The target is the conjugative transfer protein trbG from Vibrio.

Target sequence: MNSLYERQETEKEAKQISDGLSIDDLNFEYEVEGNTHFTPVRVYNNSKKTILEMPRSVETNKLPSLLVINAGQRELINYRFRNGKFIVDGLPDHIALLLGTEDHQQTVLIKRKEGE

Starting minibinder sequence: MLTVYVHQIFAEPKIKDGKIVYILFVAAGVVVGQVGNDIDYNIYNTAVEISQEEKKRLYANKDLLEEFVKEVVMMVLRREYPGEEFDIEFALN

Computed backbone of the complex, before any changes:
């Protein structure tokens, strides 16, 4: 997070998505590792759901696969994609986005910051 | 009739009892809305374990792999959408 202005703009957009939740409930404390065309622009939660805002370069017919990593184990979850955003129920600590075949797979790793 | 796109298929090797097996991950999106080129999905991830021999057989023939993946996806879809019919297409990258 580079500046107060960028944080304020992100919070305005998140409020429009959160549908009736106060902006003070938003948490943007995530680390994102990976430099791909599908690296999320922003990752945040509203204490109930985790939102990954995807860049416009992501074609909706070529979405990456989203996996949750819990206690070192990959956990399969179901989620929704709406208006350019992944919406995941809960607050997973580690998320992986995978795109491609096993020979050409790209990965983005997303970690929720808990006191680091 | 629900339209379903298989977005991703990948196999991850794993050692089990001294042998190589594969976990086949499949991601499938059920279309729930579309405005122009912007598609909304309910997305389901599933995984099945296959032997090394099965992995070789399926990956040597695209039609066999896709038939197998459709069966895997159908088990999820029937559970999630009982009584529905599905049009499953592959939109792999």
């Amino acid at each position: 997070m580079n500046s107060l202005y960028e944080r304020q703009e992100t919070e305005k957009e998140a409020k429009q998505i959160s549908d009736g939740l106060s902006i003070d409930d938003l948490n943007f404390e995530y680390e994102v590792e990976g430099n791909t065309h599908f690296t999320p622009v922003r990752v945040y939660n509203n204490s109930k759901k985790t939102i990954l805002e995807m860049p416009r370069s992501v074609e909706t017919n070529k979405l990456p696969s989203l996996l949750v990593i819990n206690a070192g184990q990959r956990e399969l979850i179901n989620y929704r994609f709406r208006n350019g955003k992944f919406i995941v129920d809960g607050l997973p600590d580690h998320i992986a986005l995978l795109l491609g075949t096993e020979d050409h797979q790209q990965t983005v790793l997303i970690k929720r910051k808990e006191g680091e | 009739m629900l339209t379903v796109y298989v977005h991703q298929i990948f196999a991850e090797p794993k050692i089990k009892d001294g042998k190589i097996v594969y976990i086949l991950f499949v991601a499938a999106g059920v279309v729930v809305g579309q405005v122009g080129n912007d598609i909304d999905y309910n997305i389901y991830n599933t995984a099945v374990e296959i032997s090394q021999e099965e992995k070789k057989r399926l990956y040597a023939n695209k039609d066999l792999l896709e038939e197998f993946v459709k069966e895997v996806v159908m088990m999820v879809l029937r559970r999630e959408y009982p009584g529905e019919e599905f049009d499953i297409e592959f939109a792999l990258n």

All structures and binding effects described here come from computation, not measurement.

Would the binder mutations p.Asp38Arg/p.Tyr41Asn help or hurt the interaction with the target?

Prediction: Hurt, badly. Tyr41, on the binder's third strand, rests against target Thr60, Leu63 and Phe81 and hydrogen-bonds to the Thr60 backbone. Asn41 keeps the main-chain pairing with Phe81 but loses those side-chain contacts, and binder residues 37 and 39 also let go of Thr60. Arg38 brings positive charge near target Arg56. Either the missing ring or repulsion could be responsible. The starting design remains the baseline.

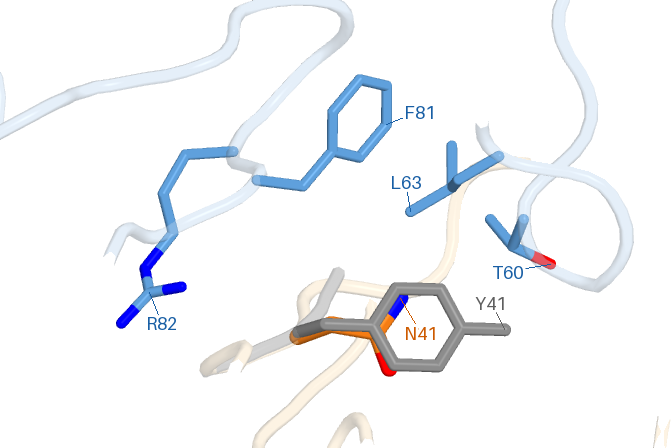
Overlaid poses show p.Tyr41Asn near target Thr60, Leu63, Phe81 and Arg82, with the old side chain gray, the new one orange and target residues blue. In every panel, a dashed line is a polar contact in that particular model; only those that persist from model to model count as bonds in the text.

Is p.Asn93Phe affinity-enhancing, affinity-reducing or neutral?

Prediction: Neutral. The binder's terminal Asn93 lies against target Leu99, whereas Phe93 only grazes Gly100 and Thr101. The ring apparently finds nowhere to bury itself, and the baseline stands.

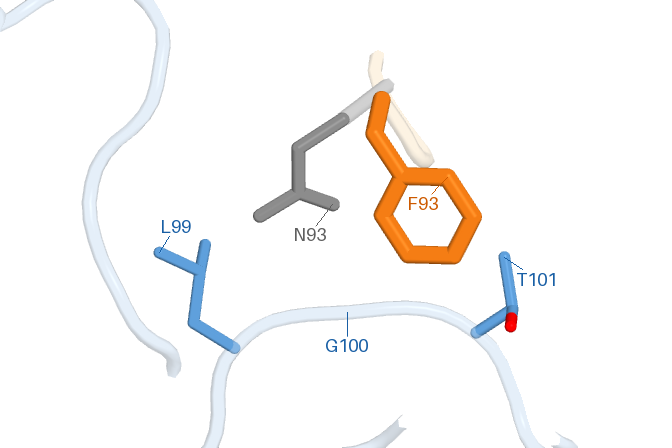
The p.Asn93Phe site is shown with target Leu99, Gly100 and Thr101.

Before p.Asn42Phe/p.Tyr44Trp goes on the order sheet, does it hurt binding?

Prediction: Yes, severely. In the baseline's third strand, Asn42 hydrogen-bonds to target Arg82 and Tyr44 leans on target Asn78. Larger rings may fit this polar surface poorly, but the variant cannot be placed reliably on the target, so its contacts offer no explanation. The pair is dropped.

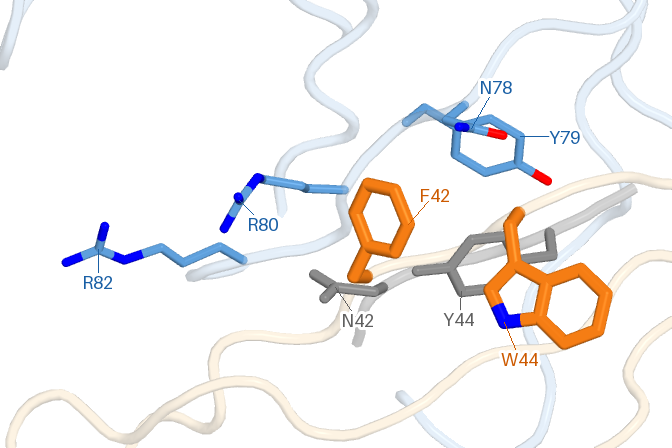
Target Asn78, Tyr79, Arg80 and Arg82 accompany p.Asn42Phe/p.Tyr44Trp.

Would p.Asn42Trp/p.Asn45Tyr strengthen or weaken the interaction?

Prediction: Weaken it greatly. Trp42 gives up the bond to target Arg82 for one to Glu11 and contact with Tyr79 and Arg80. Further along the strand, Tyr45 reaches target Leu67 but loses Asn45's hydrogen bond to the Ile77 backbone. Binder Asp40 gains a salt bridge to target Arg80, while backbone links to target Thr60 and Asn83 disappear. The new contacts seem a poor exchange, and neither mutation is kept.

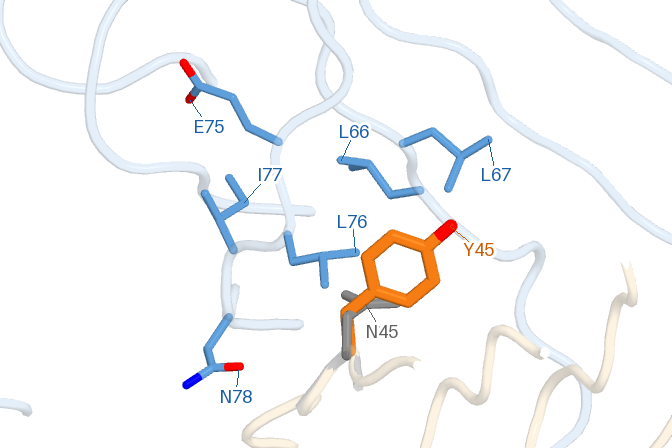
Superimposed poses show p.Asn45Tyr beside target Leu67, Leu76, Ile77 and Asn78.

How should p.Val32Leu be classified: affinity-enhancing, affinity-reducing or neutral?

Prediction: Strongly affinity-reducing. Both side chains, on the binder's second strand, merely brush target Arg82, so the contacts do not explain the loss. Valine suits strands well and might matter to the binder's own structure. Val32 stays.

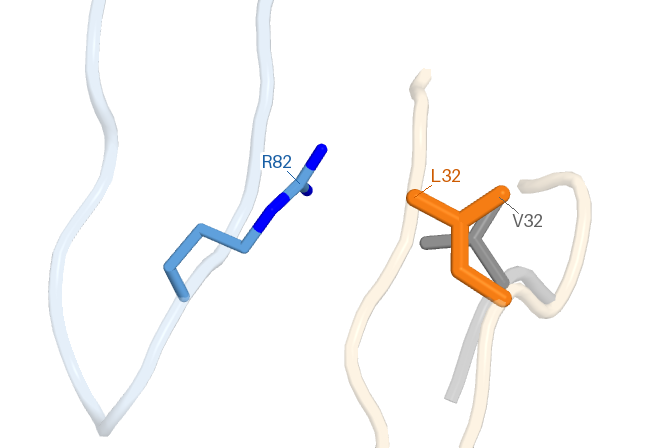
The p.Val32Leu site appears with target Arg82.

If p.Ala47Val is ordered, should binding be expected to suffer?

Prediction: No, it is essentially neutral. Alanine and valine both meet target Leu76 from the binder's third strand. The extra hydrophobic bulk reaches no new partner, and the baseline keeps Ala47.

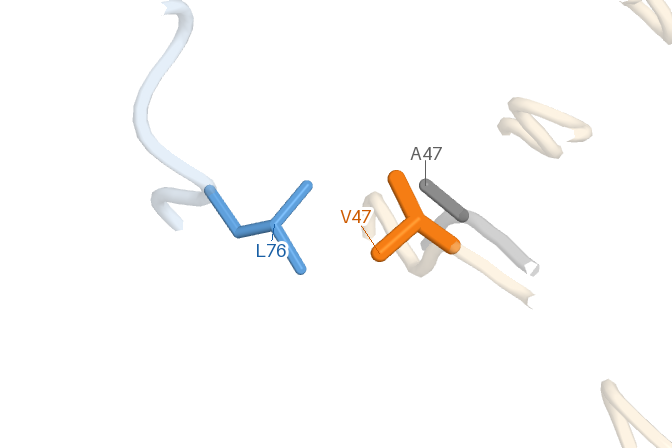
Target Leu76 is drawn beside p.Ala47Val.

Would p.Gln8Tyr/p.Asn45Gln help or hurt?

Prediction: Help. On the binder's first strand, Tyr8 retains the contact with target Ser65 and adds Leu67. Gln45 preserves the hydrogen bond to the target's Ile77 backbone, adds one to the Leu66 backbone, and nestles against Ile77 and Tyr79. Its extra methylene plausibly lets the amide bridge the two target strands, although the mutations share the credit. This variant becomes the baseline.

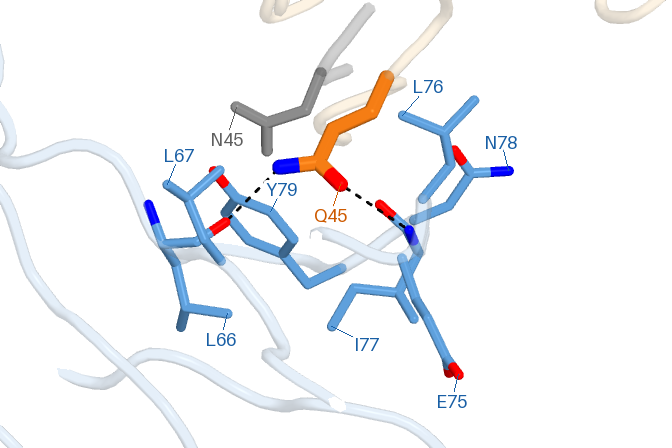
The p.Asn45Gln site is shown among target Leu66, Leu76, Ile77, Asn78 and Tyr79.

Does p.Glu12Lys/p.Gln45Tyr count as affinity-enhancing, affinity-reducing or neutral?

Prediction: Affinity-reducing. Glu12, on the binder's first strand, forms a salt bridge with target Arg74, and lysine turns this into a meeting of positive charges. Tyr45 lies against target Leu67 and Leu76 but lacks glutamine's bonds to the Leu66 and Ile77 backbone. Both changes could cost something, despite binder Tyr8 gaining contacts with target Arg74 and Leu98. The baseline is unchanged.

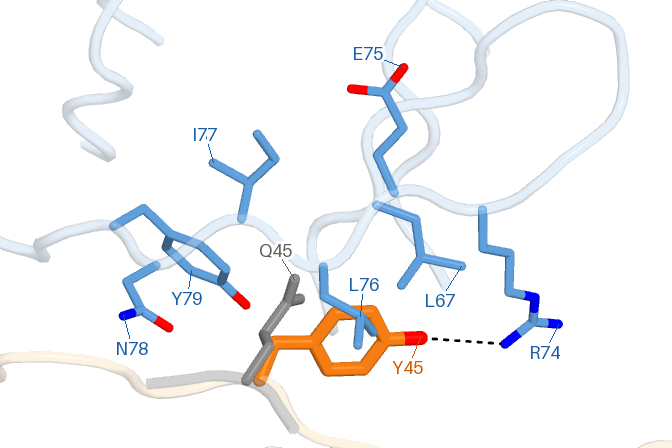
Target Leu67, Leu76, Ile77 and Tyr79 surround p.Gln45Tyr.

Before ordering p.Ala91Asn, is there a binding penalty to expect?

Prediction: No, it makes little difference. Ala91, in the binder's tail, skims target Asn61, and asparagine hydrogen-bonds to that residue's backbone. Such a bond may do little more than replace one with water. The mutation is not adopted.

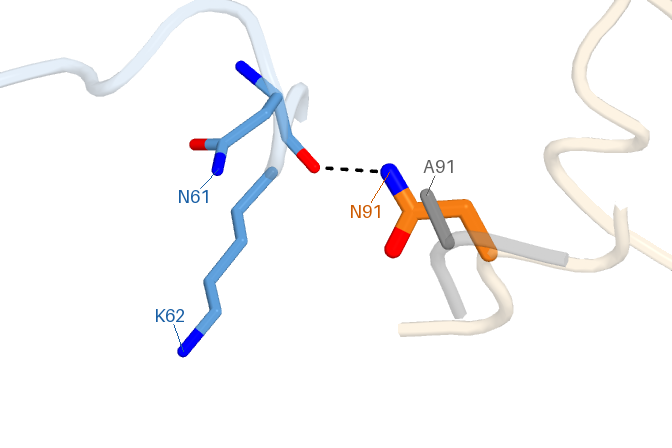
The p.Ala91Asn site is drawn with target Asn61 and Lys62.

Would p.Val32Tyr/p.Tyr44Leu improve or impair the interaction?

Prediction: Impair it. Tyr32 makes fuller contact with target Arg82 than valine does, but Leu44 loses hold of target Asn78, and neighboring Gln45 loses its bond to the target's Ile77 backbone. Loosening this stretch of strand may outweigh the added contact, though the effects cannot be separated. Both are discarded.

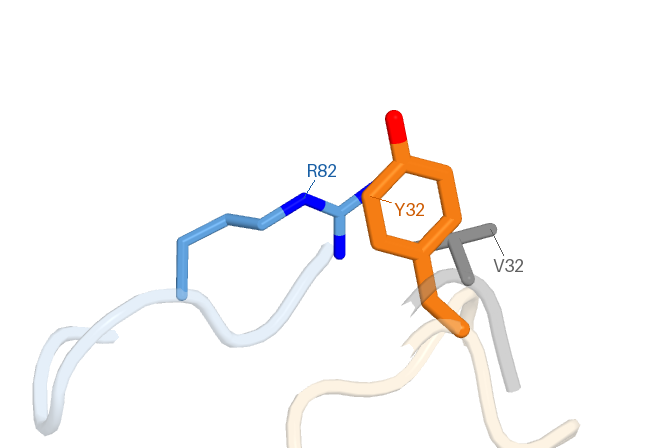
Target Arg82 is shown next to p.Val32Tyr.

Which label fits p.Val32Ile/p.Asp40Val: affinity-enhancing, affinity-reducing or neutral?

Prediction: Affinity-reducing, by a wide margin. Ile32 only grazes target Arg80. Val40, on the third strand, touches target Arg80 and Arg82 but cannot make aspartate's hydrogen bond to the Asn83 backbone. Binder residues 37, 39 and 41 also lose main-chain bonds to target Thr60 or Arg82. Asp40 may secure this end of the strand, but position 32 is sensitive on its own. The baseline holds.

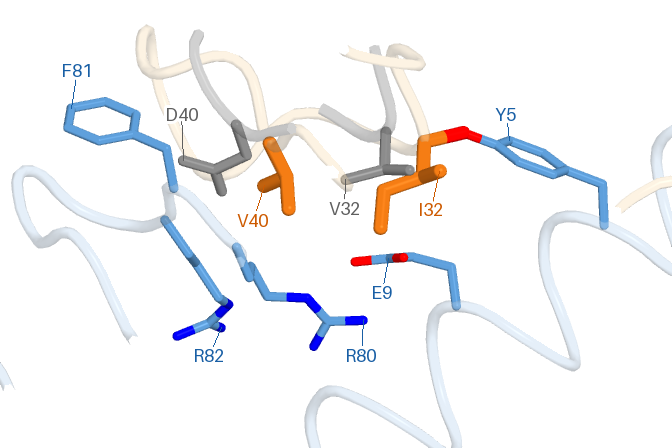
Overlaid poses show p.Val32Ile/p.Asp40Val with target Arg80, Phe81 and Arg82.

Before p.Ala27Asp/p.Ile39Lys is ordered, does it hurt binding?

Prediction: No, it helps. Ala27, on the binder's second strand, has no consistent partner, while Asp27 hydrogen-bonds to target Ser65 and Tyr79, whose hydroxyls suit a carboxylate. Lys39 keeps the main-chain bond to target Thr60 and adds a hydrogen bond to Asn61. These gains appear to outweigh lost contacts with target Arg74 and Leu76. Both mutations enter the baseline.

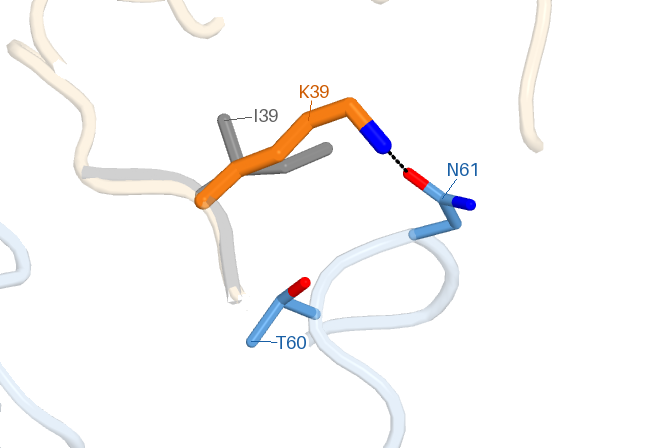
The p.Ile39Lys site appears with target Thr60 and Asn61.

Would p.Asn42Asp/p.Ala47Glu help or hurt the interaction?

Prediction: Neither, really. Asp42 turns the hydrogen bond with target Arg82 into a salt bridge, and Glu47 lies against target Leu76 as alanine does. The cost of stripping water from charged groups may cancel the attraction. The baseline stays.

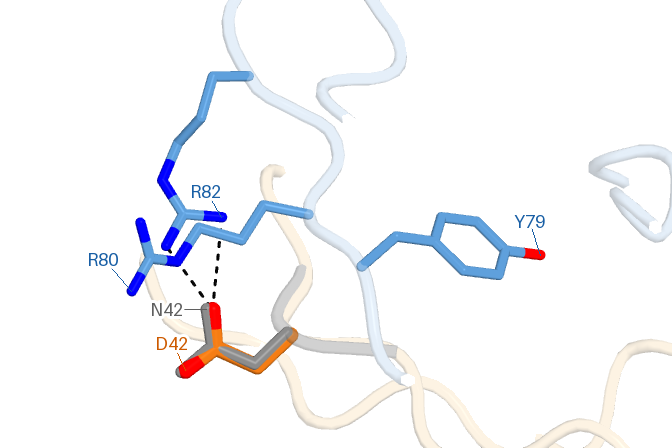
Target Tyr79, Arg80 and Arg82 are drawn around p.Asn42Asp.

Is p.Asn42Asp/p.Asn93Glu best called affinity-enhancing, affinity-reducing or neutral?

Prediction: Neutral. The salt bridge to target Arg82 forms again. In this baseline, Asn93 touches target Lys62 and pairs main chains with Gly100, whereas Glu93 only brushes Lys62 and Thr101. The changes may offset each other or each matter little, and neither is retained.

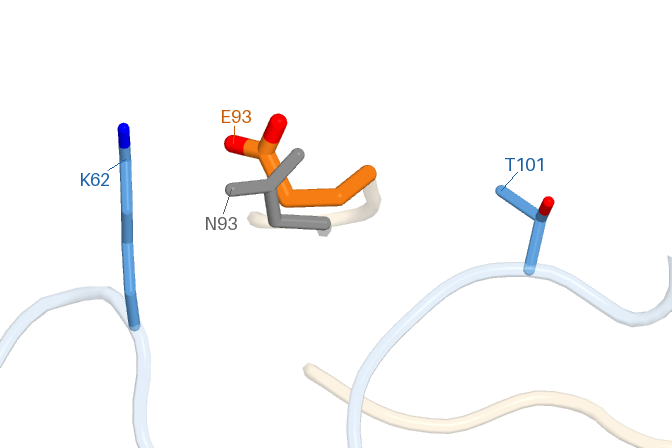
The p.Asn93Glu site is shown with target Lys62 and Thr101.

Would ordering p.Tyr41Thr/p.Gln45Phe mean giving up some binding?

Prediction: Yes, a great deal. The pair removes the ring that sits against target Thr60, Leu63 and Phe81, along with the amide that bonds to the target's Leu66 and Ile77 backbone. No dependable binding arrangement emerges, so weakened anchoring of the third strand is only an inference. The baseline is kept.

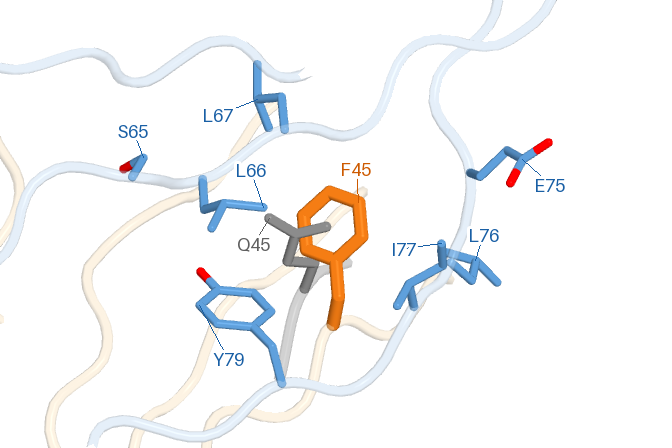
Target Ser65, Leu66, Ile77 and Tyr79 are shown around p.Gln45Phe.

Would p.Lys39Ile/p.Tyr44His help the interaction or hurt it?

Prediction: Neither. Ile39 trades the bond to target Asn61 for contact with Thr60, keeping its main-chain bond. His44 stays against target Asn78 and adds a hydrogen bond to it. That lysine can go hints that Asp27 drives the earlier gain, unless histidine compensates here. The baseline retains Lys39 and Tyr44.

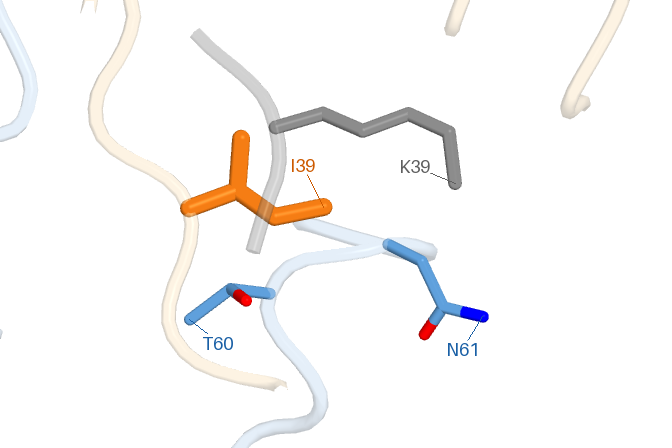
The p.Lys39Ile site is drawn with target Thr60 and Asn61.

How does p.Tyr8Arg classify: affinity-enhancing, affinity-reducing or neutral?

Prediction: Affinity-enhancing. Arg8 keeps the hydrogen bond to target Gln105, but loses contact with Ser65 and Leu98 and approaches the similarly charged Arg74. These local changes do not explain the gain. Elsewhere, binder Asn93 acquires hydrogen bonds to target Ser65 and the Leu63 backbone, so removing the ring may let the tail settle better. Arg8 joins the baseline.

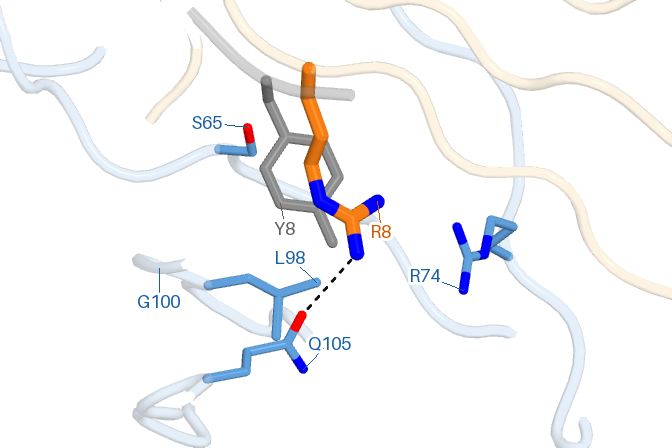
Target Ser65, Arg74, Leu98 and Gln105 surround p.Tyr8Arg.

Before p.Gln45Phe/p.Glu80Ser goes on order, does it harm binding?

Prediction: Yes, heavily. Phe45 still touches target Tyr79 but loses the hydrogen bonds to Leu66, Ile77 and Asn78. The binder shifts, taking its Phe25 off target Leu76. Glu80, on the binder's second helix, has only a glancing contact with target Asn78, which serine loses, so position 45 is the likelier cause. The pair is set aside.

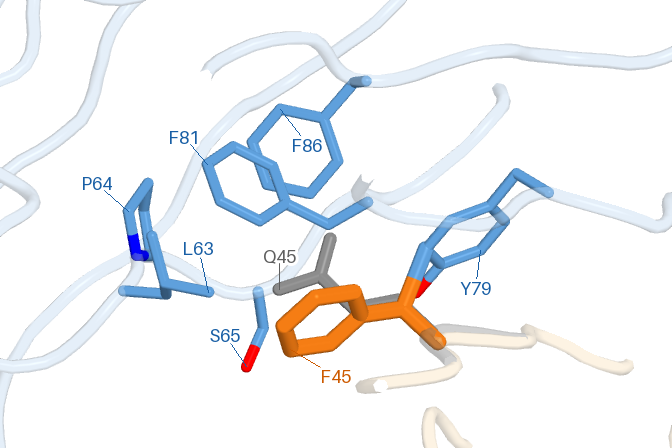
Superimposed poses show p.Gln45Phe with target Leu63, Ser65, Tyr79 and Phe81.

Would p.Asp38Glu/p.Gln45His help or hurt?

Prediction: Hurt, substantially. Glu38, like aspartate, only skims target Thr60. His45 meets target Leu67 and Leu76 and keeps the main-chain bond to Asn78, but loses the bonds to the Leu66 and Ile77 backbone. Even a polar ring seems unable to stand in for the flexible amide, although the change at 38 could contribute. The baseline is unchanged.

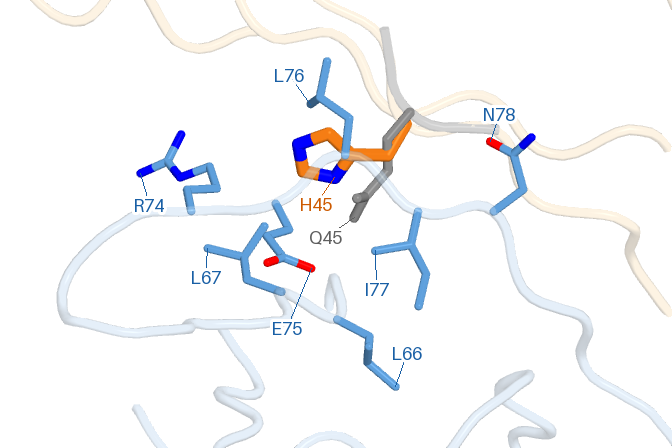
The p.Gln45His site appears among target Leu66, Leu67, Leu76, Ile77 and Asn78.

The best design overall carries p.Gln8Arg/p.Ala27Asp/p.Ile39Lys/p.Asn45Gln. It is predicted to bind far better than the start, with a confidently modelled interface.

Final sequence: MLTVYVHRIFAEPKIKDGKIVYILFVDAGVVVGQVGNDKDYNIYQTAVEISQEEKKRLYANKDLLEEFVKEVVMMVLRREYPGEEFDIEFALN

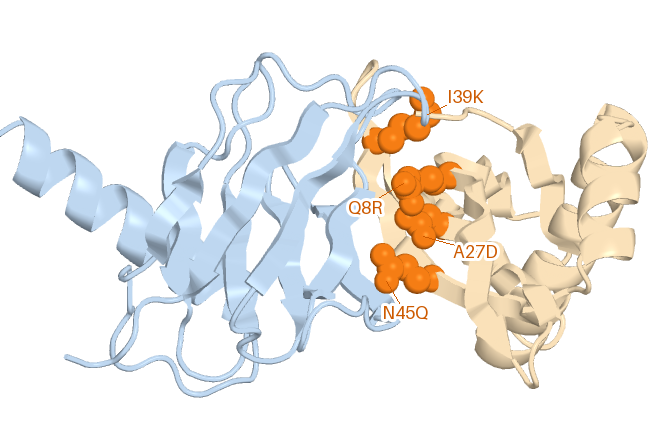
The whole final complex shows the target in pale blue and the binder in pale orange, with side chains that differ from the start as orange spheres.

The predictions favor a binder whose third strand pairs with the target strand running from Ile77 to Arg82. At one end they favor Tyr41, its ring against target Thr60, Leu63 and Phe81, with Asp40 bonding to the target's Asn83 backbone. At the other they favor Gln45, whose amide reaches the backbone of target Leu66 and Ile77. Between them, a small polar residue at 42 suits target Arg82, and tyrosine or histidine at 44 suits target Asn78. Around this core, the modelled preferences are Asp27 facing target Ser65, Arg8 reaching target Gln105, and a tail free to hydrogen-bond nearby. Binder positions 39, 47, 91 and 93 tolerate the substitutions tried.

The predictions argue against replacing Val32, even with leucine. They also disfavor rings at 42 or 45, small residues at 41, valine at 40, and positive charges at 12 or 38 near target arginines, though all of these are seen only in paired mutations. Across the rounds, preserving hydrogen bonds to the target's backbone tends to do more for predicted binding than adding hydrophobic bulk.